Designing a minibinder against a PylC N-terminal domain-containing protein

A histidine, whose ring can both stack against other side chains and form hydrogen bonds, stands out at this site on a PylC N-terminal domain-containing protein from Pedobacter. Around it, two helices present a mixture of hydrophobic and polar residues. The starting binder was a helical miniprotein of 81 residues. All structures and binding effects described here were computed, and none was measured.

Target sequence: MKILITGGKSATALKLLKAFTEHEMVLADYDEVPSFSSAAYRFVSLGAKNEDTLAHTLLNNCLDENVAAILPLHDFEIEALAKATILFKEFNIEVLLPNQGDLMQYLNSKKSTNWAVFNHGNLIFATEPNETLIALAQATHLNGAYYVSEDDGQLNLALITI

Starting binder sequence: MSPEEELERQLEQFERFLRLYARVRELLSRRGRRSPPRRLEFMTEAERQFYDLARYFGEPEFEDRARRVRALERELRRLRR

This is the structural model for those sequences.
């Protein structure tokens, strides 16, 4: 199955490919992108950025690329996609973001060398997996990619954005 | 997924798009009445979210996706022979 990552020209998107080695990856971004492709990944242009049509543009590209999931990295995409997750699910496309009601608790800027990716509370990848993190993700049905750090002995999760 | 399974999935997704667009297009063509349309009260949440986006979808996009459905059907028949 294919997965689309926005911010596809970024170093962050390239780093996240480690989480999806068993998938064909679509690295998408606005304006011009490199035009090459391989069996592992390819680039797709989303055209000019238009903040009024973000969810429309992203849905169309997910359909055209026949992807099963989208991982949005641009901070300006997050609210638009969080508001459209039920529509994307109608097309069997998972939006790899936390639930809209939980979004604010993950919108902090605390980066870390440790990060993890979850889908429906299941671990896809972690640089440093641990049982506390896995149990927390299961309990909260976590979706998305997060920097993982520790504040005063407690896990802190920050949504990965660029 | 096999090439056939990929085409089958994509065909299903495009057909679903066309069905949602057709349903929402009817509602959009009737806007401008004094009272809120009662049909909005019976929309599923997916339909509501599509309705919010549908003002950015036009007839050329619908026609393009309909053509692509026919092309995918032809390719799927080829693979099944």
């Amino acid at each position: 199955m294919k997965i689309l990552i926005t911010g596809g020209k970024s170093a962050t998107a390239l780093k996240l490919l480690k989480a999806f080695t068993e998938h064909e990856m679509v690295l998408a971004d606005y304006d011009e992108v490199p035009s090459f492709s391989s069996a592992a990944y390819r680039f797709v242009s989303l055209g000019a950025k238009n903040e009024d049509t973000l969810a429309h543009t992203l849905l169309n590209n997910c359909l055209d690329e026949n992807v099963a999931a989208i991982l949005p990295l641009h901070d300006f995409e997050i609210e638009a996609l969080a508001k459209a997750t039920i529509l994307f699910k109608e097309f069997n496309i998972e939006v790899l973001l936390p639930n809209q009601g939980d979004l604010m608790q993950y919108l902090n800027s605390k980066k870390s060398t440790n990060w993890a990716v979850f889908n429906h509370g299941n671990l896809i990848f972690a640089t440093e997996p641990n049982e506390t993190l896995i149990a927390l993700a299961q309990a909260t049905h976590l979706n998305g990619a997060y920097y993982v750090s520790e504040d005063d002995g407690q896990l802190n999760l920050a949504l990965i954005t660029i | 997924m096999s090439p056939e399974e990929e085409l089958e999935r994509q065909l299903e997704q495009f057909e679903r798009f066309l069905r949602l667009y057709a349903r929402v297009r009817e509602l959009l063509s009737r806007r401008g009445r004094r009272s809120p349309p009662r049909r909005l009260e019976f929309m599923t949440e997916a339909e509501r979210q599509f309705y919010d986006l549908a003002r950015y979808f036009g007839e050329p996009e619908f026609e393009d996706r309909a053509r692509r459905v026919r092309a995918l059907e032809r390719e799927l028949r080829r693979l099944r022979r």

Each variant was built on the best design so far, called the reference, and compared with it. Substitutions always refer to the binder.

The first variant was Y56R. This loop tyrosine lay against target D52, T53 and H56 and hydrogen-bonded to the backbone of D52. Predicted binding was reduced, and the starting design remained the reference. The arginine only grazed D52, so a flexible chain was probably a poor replacement for a broad ring, even with an acidic residue nearby.

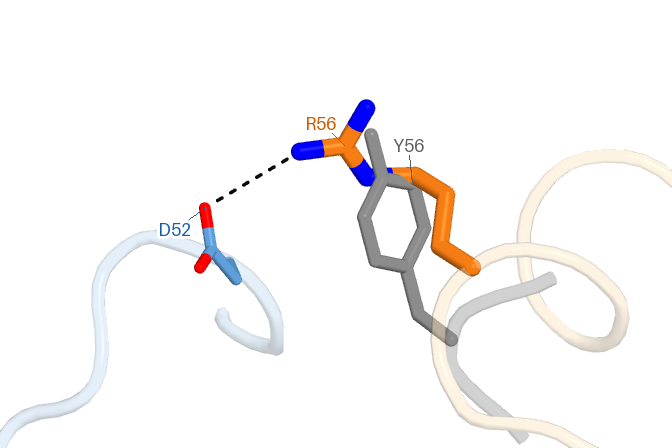
Y56R beside target D52, with the old binder laid onto the new pose, the old side chain in gray, the new one in orange and target residues in blue. These views use one predicted model apiece and draw its polar contacts as dashes; some don't hold up in repeat predictions, and the text doesn't count them.

In R9P+F50L, the helix 1 arginine had touched target M1 and hydrogen-bonded to N66 and the backbones of V67 and N92, while the helix 3 phenylalanine had rested on target L87. The pair was predicted to be very harmful and was dropped. The leucine still reached L87, but the proline made no lasting contact. Proline lacks a backbone NH and may have distorted the helix, although neither substitution was tested alone.

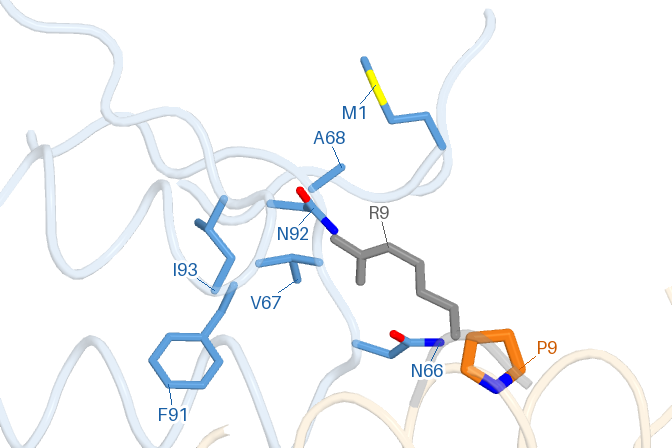
R9P among target M1, N66, V67, A68, F91, N92 and I93.

R9K replaced the same arginine, which reached target M1, N66, V67 and N92, with another positive residue. It was predicted to be harmful and was not kept. The lysine found no steady partner, and binder R16 lost its hydrogen bond to the target E90 backbone. Charge alone seemed insufficient, perhaps because arginine's guanidinium group can bridge several acceptors more readily than lysine's amine.

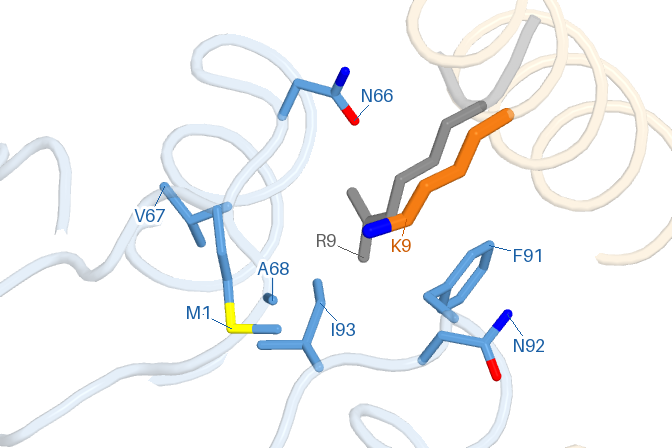
R9K near target M1, N66, V67, A68, F91, N92 and I93.

E61R reversed the charge of a helix 4 glutamate that hydrogen-bonded to target H56. Predicted binding was reduced, so the glutamate stayed. The arginine lay against target N60 and formed a salt bridge with target D64, but the binder's own D64 now sat close to that aspartate. This repulsion and the lost contact with H56 may have outweighed the new bridge.

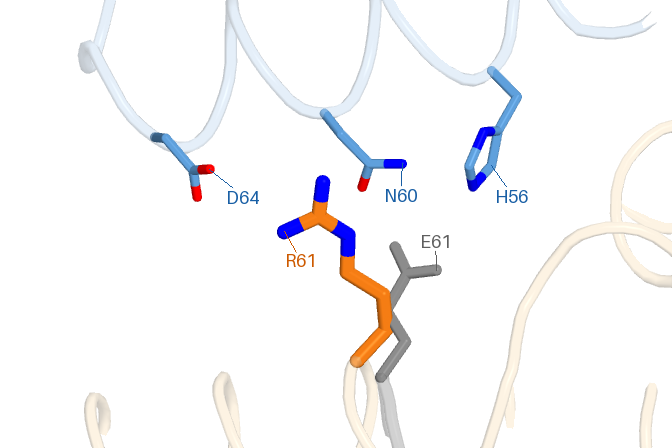
E61R with target H56, N60 and D64.

E6L+R16N altered helix 1 in two places. Binder E6 had hydrogen-bonded through backbone to target N66 and sat near the like-charged target E24. Binder R16 had lain across target E90 and F91, hydrogen-bonding to the E90 backbone. Predicted binding was greatly reduced, and the pair was discarded. The binder could not be placed reliably, leaving no contacts to interpret. Asparagine may have been too short to stand in for arginine, but the leucine could also have contributed.

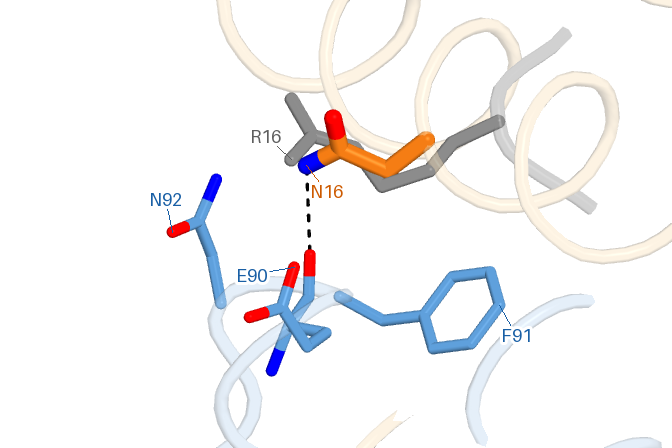
R16N near target E90, F91 and N92.

Q10S shortened a helix 1 glutamine that hydrogen-bonded to the backbones of target L63 and D64 and touched N66. It was predicted to be very harmful and was set aside. The serine merely brushed N66. Backbone carbonyls at the end of a helix often lack partners, and glutamine probably supplied a donor at a distance serine could not span.

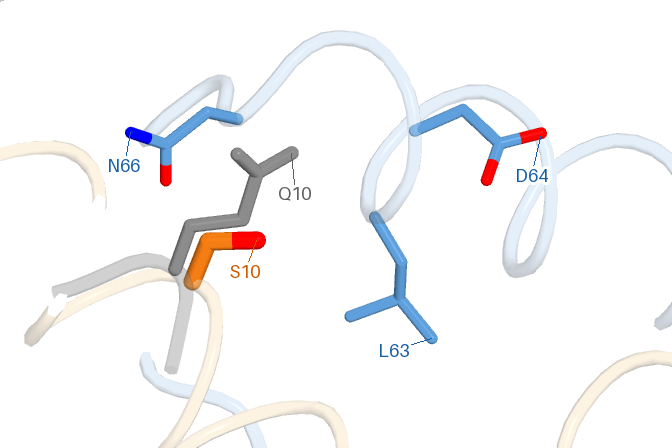
Q10S beside target L63, D64 and N66.

R16S changed only the arginine that covered target E90 and F91 and bonded to the E90 backbone. A large reduction in predicted binding followed, and the reference stood. No dependable arrangement of the complex emerged. This position therefore mattered by itself, presumably because arginine offered both a long stem to lie on F91 and a donor for the end of that target helix.

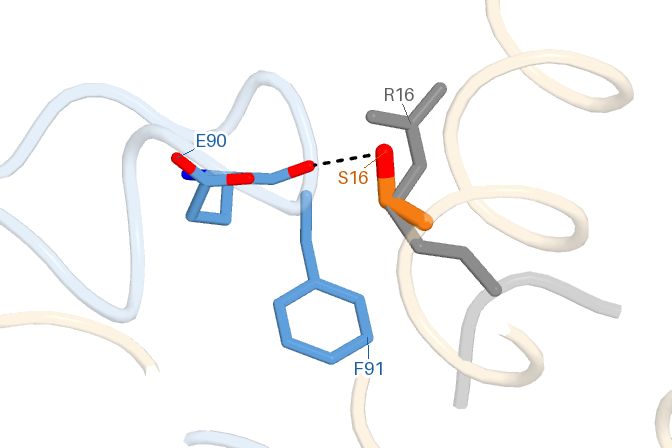
R16S next to target E90 and F91.

Q10L put a hydrophobic residue of similar size in place of the glutamine bonded to the target L63 and D64 backbones. Predicted binding was sharply reduced, and the leucine was rejected. The binder's position became uncertain. A leucine side chain cannot donate hydrogen bonds, which suggested that filling the space was not enough.

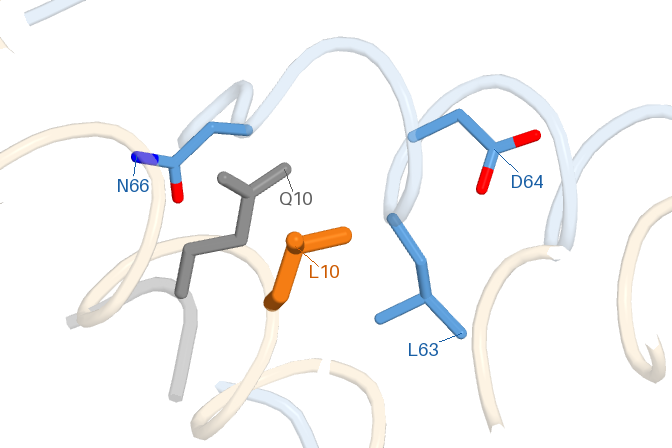
Q10L near target L63, D64 and N66, with the variant laid onto the earlier design's pose.

R9E introduced an acid where arginine had contacted target M1, N66, V67 and N92. The substitution was predicted to be harmful and went no further. Like lysine, glutamate held no steady contact, and binder E6 lost its backbone hydrogen bond to target N66. Since either charge fared worse, the likely common cause was the loss of arginine's hydrogen bonds.

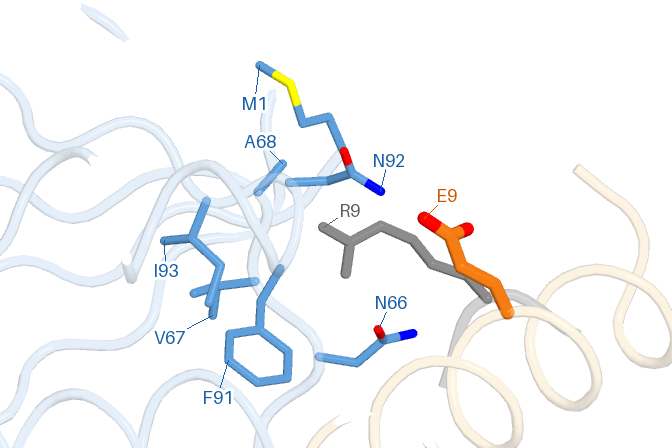
R9E among target M1, N66, V67, A68, F91, N92 and I93.

Q49V replaced a helix 3 glutamine that hydrogen-bonded to the backbones of target K83, I86 and L87 and nestled against A84, I86 and L87. It was predicted to be severely harmful, so the glutamine was retained. The modelled complex was too uncertain to inspect. Valine is short, nonpolar and less suited to helices, and it probably could not reproduce either the bonding or the fit.

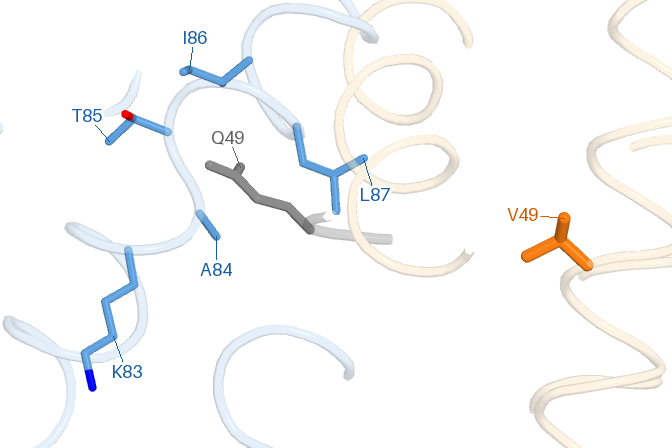
Q49V beside target K83 through L87, with the variant laid onto the earlier design's pose.

Q10N kept the amide that bonded to the target L63 and D64 backbones but shortened its stem by one carbon. Predicted binding was again greatly reduced, and the reference did not change. No trustworthy placement was found. Together, serine, leucine and asparagine suggested that this position needed both a hydrogen-bond donor and glutamine's reach.

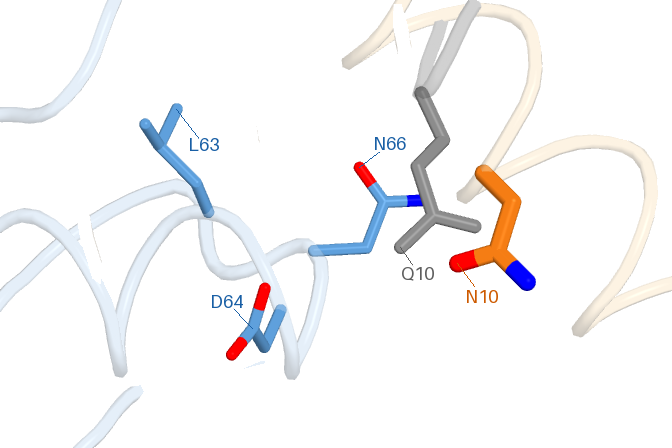
Q10N near target L63, D64 and N66, with the variant laid onto the earlier design's pose.

F17Y+R68K combined substitutions in helices 1 and 4. The phenylalanine had sat against target L63 and F91, and the arginine had formed a salt bridge with target D64. Predicted binding was improved, and this variant became the reference. The tyrosine preserved both hydrophobic contacts and added a hydrogen bond to target H56, while the lysine kept the salt bridge and also rested against D64. Binder L53 and E61 now leaned on H56, although E61 lost its hydrogen bond there. The new hydroxyl was a plausible source of the gain, but the two substitutions were never separated.

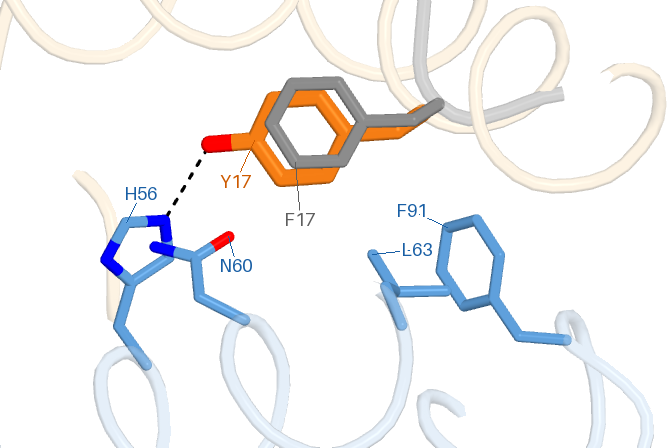
F17Y with target H56, N60, L63 and F91.

R16K+A46L was built on this new reference. In the starting design, the arginine had contacted target E90 and F91, and the helix 3 alanine had touched E90. The combination was predicted to be very harmful and was abandoned. The binder had no well-defined position on the target. Lysine may have failed to replace arginine's backbone bond, or leucine may have crowded E90, and the result could not distinguish the two.

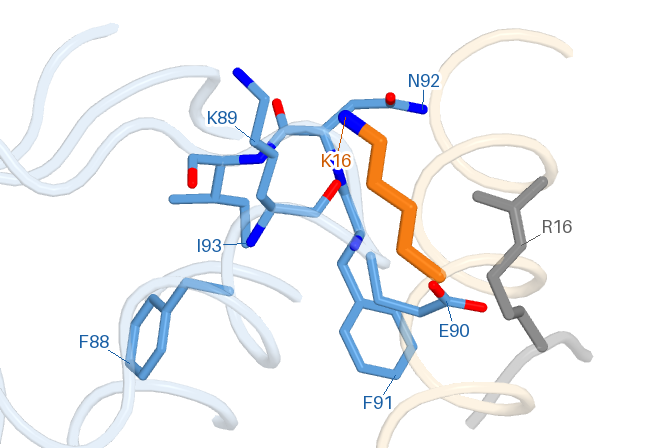
R16K near target F88 through I93, with the variant laid onto the earlier design's pose.

In R9L+Y17R, the arginine being replaced now hydrogen-bonded only to target N66, while the tyrosine bonded to target H56 and lay against L63 and F91. Predicted binding was heavily reduced, and neither substitution was carried forward. The complex could not be modelled with confidence. Exchanging an aromatic ring for a charge between hydrophobic residues was probably costly, though other replacements of binder R9 had also fared poorly.

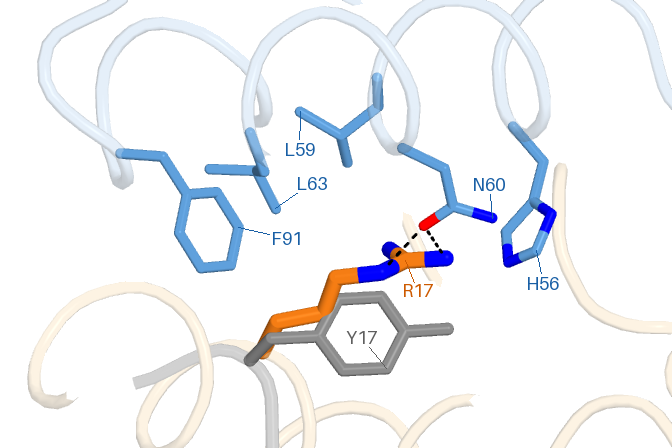
Y17R among target H56, L59, N60, L63 and F91.

F57D placed a small acid in a binder loop, where phenylalanine had rested on target H56. It was predicted to be helpful, and the variant became the reference. The aspartate touched target T53 and H56 and hydrogen-bonded to the histidine. Binder Y17 gained packing against target H56 and L59, and binder E61 bonded to target N60, while binder R9 let go of target N66. A carboxylate is a natural partner for a histidine NH, and removing the bulky ring may also have let neighbouring residues settle closer.

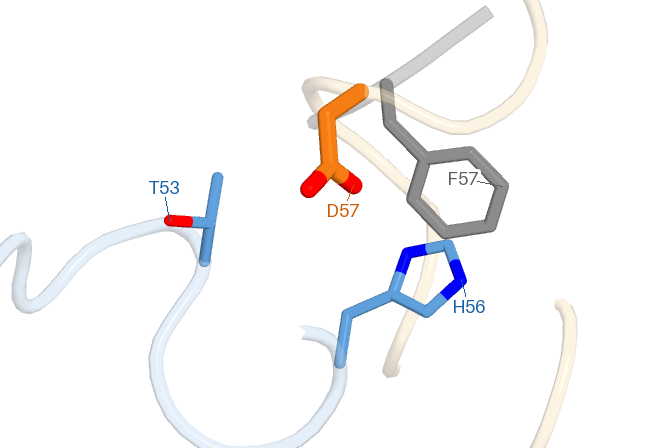
F57D beside target T53 and H56.

The best design overall was thus F17Y+F57D+R68K. Its predicted binding was greatly improved over the start, and its interface was modelled with confidence.

Final binder sequence: MSPEEELERQLEQFERYLRLYARVRELLSRRGRRSPPRRLEFMTEAERQFYDLARYDGEPEFEDRARKVRALERELRRLRR

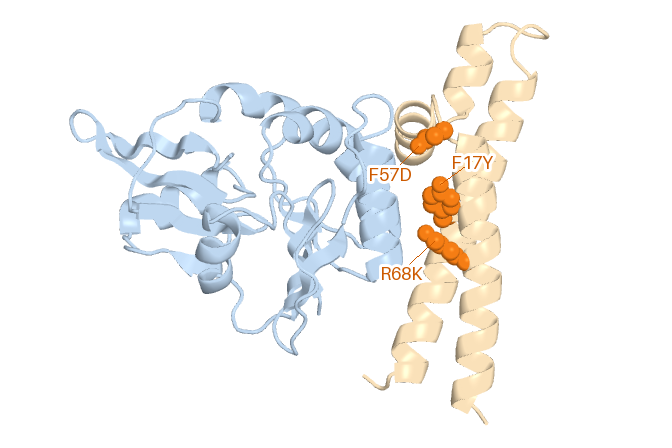
The whole final complex, with the target in pale blue, the binder in pale orange and the side chains that differ from the start as orange spheres.

The predictions favored a binder that reached the target's backbone with long hydrogen-bond donors: Q10 to target L63 and D64, R16 to target E90, and Q49 to target K83, I86 and L87. They also favored polar partners for target H56, with an aspartate at binder position 57 and, less certainly, a tyrosine at 17 whose ring covered target L59, L63 and F91. Binder F14, L20, F50 and L53 supplied further hydrophobic contact, and R65 and K68 paired with target D64, though none of these was tested alone. Arginine was preferred at binder position 9, even though it made no steady contact in the final model. The changes to avoid, according to the predictions, were shorter or nonpolar side chains at binder positions 10 and 49, a short one at 16, and arginine at 56 or 61.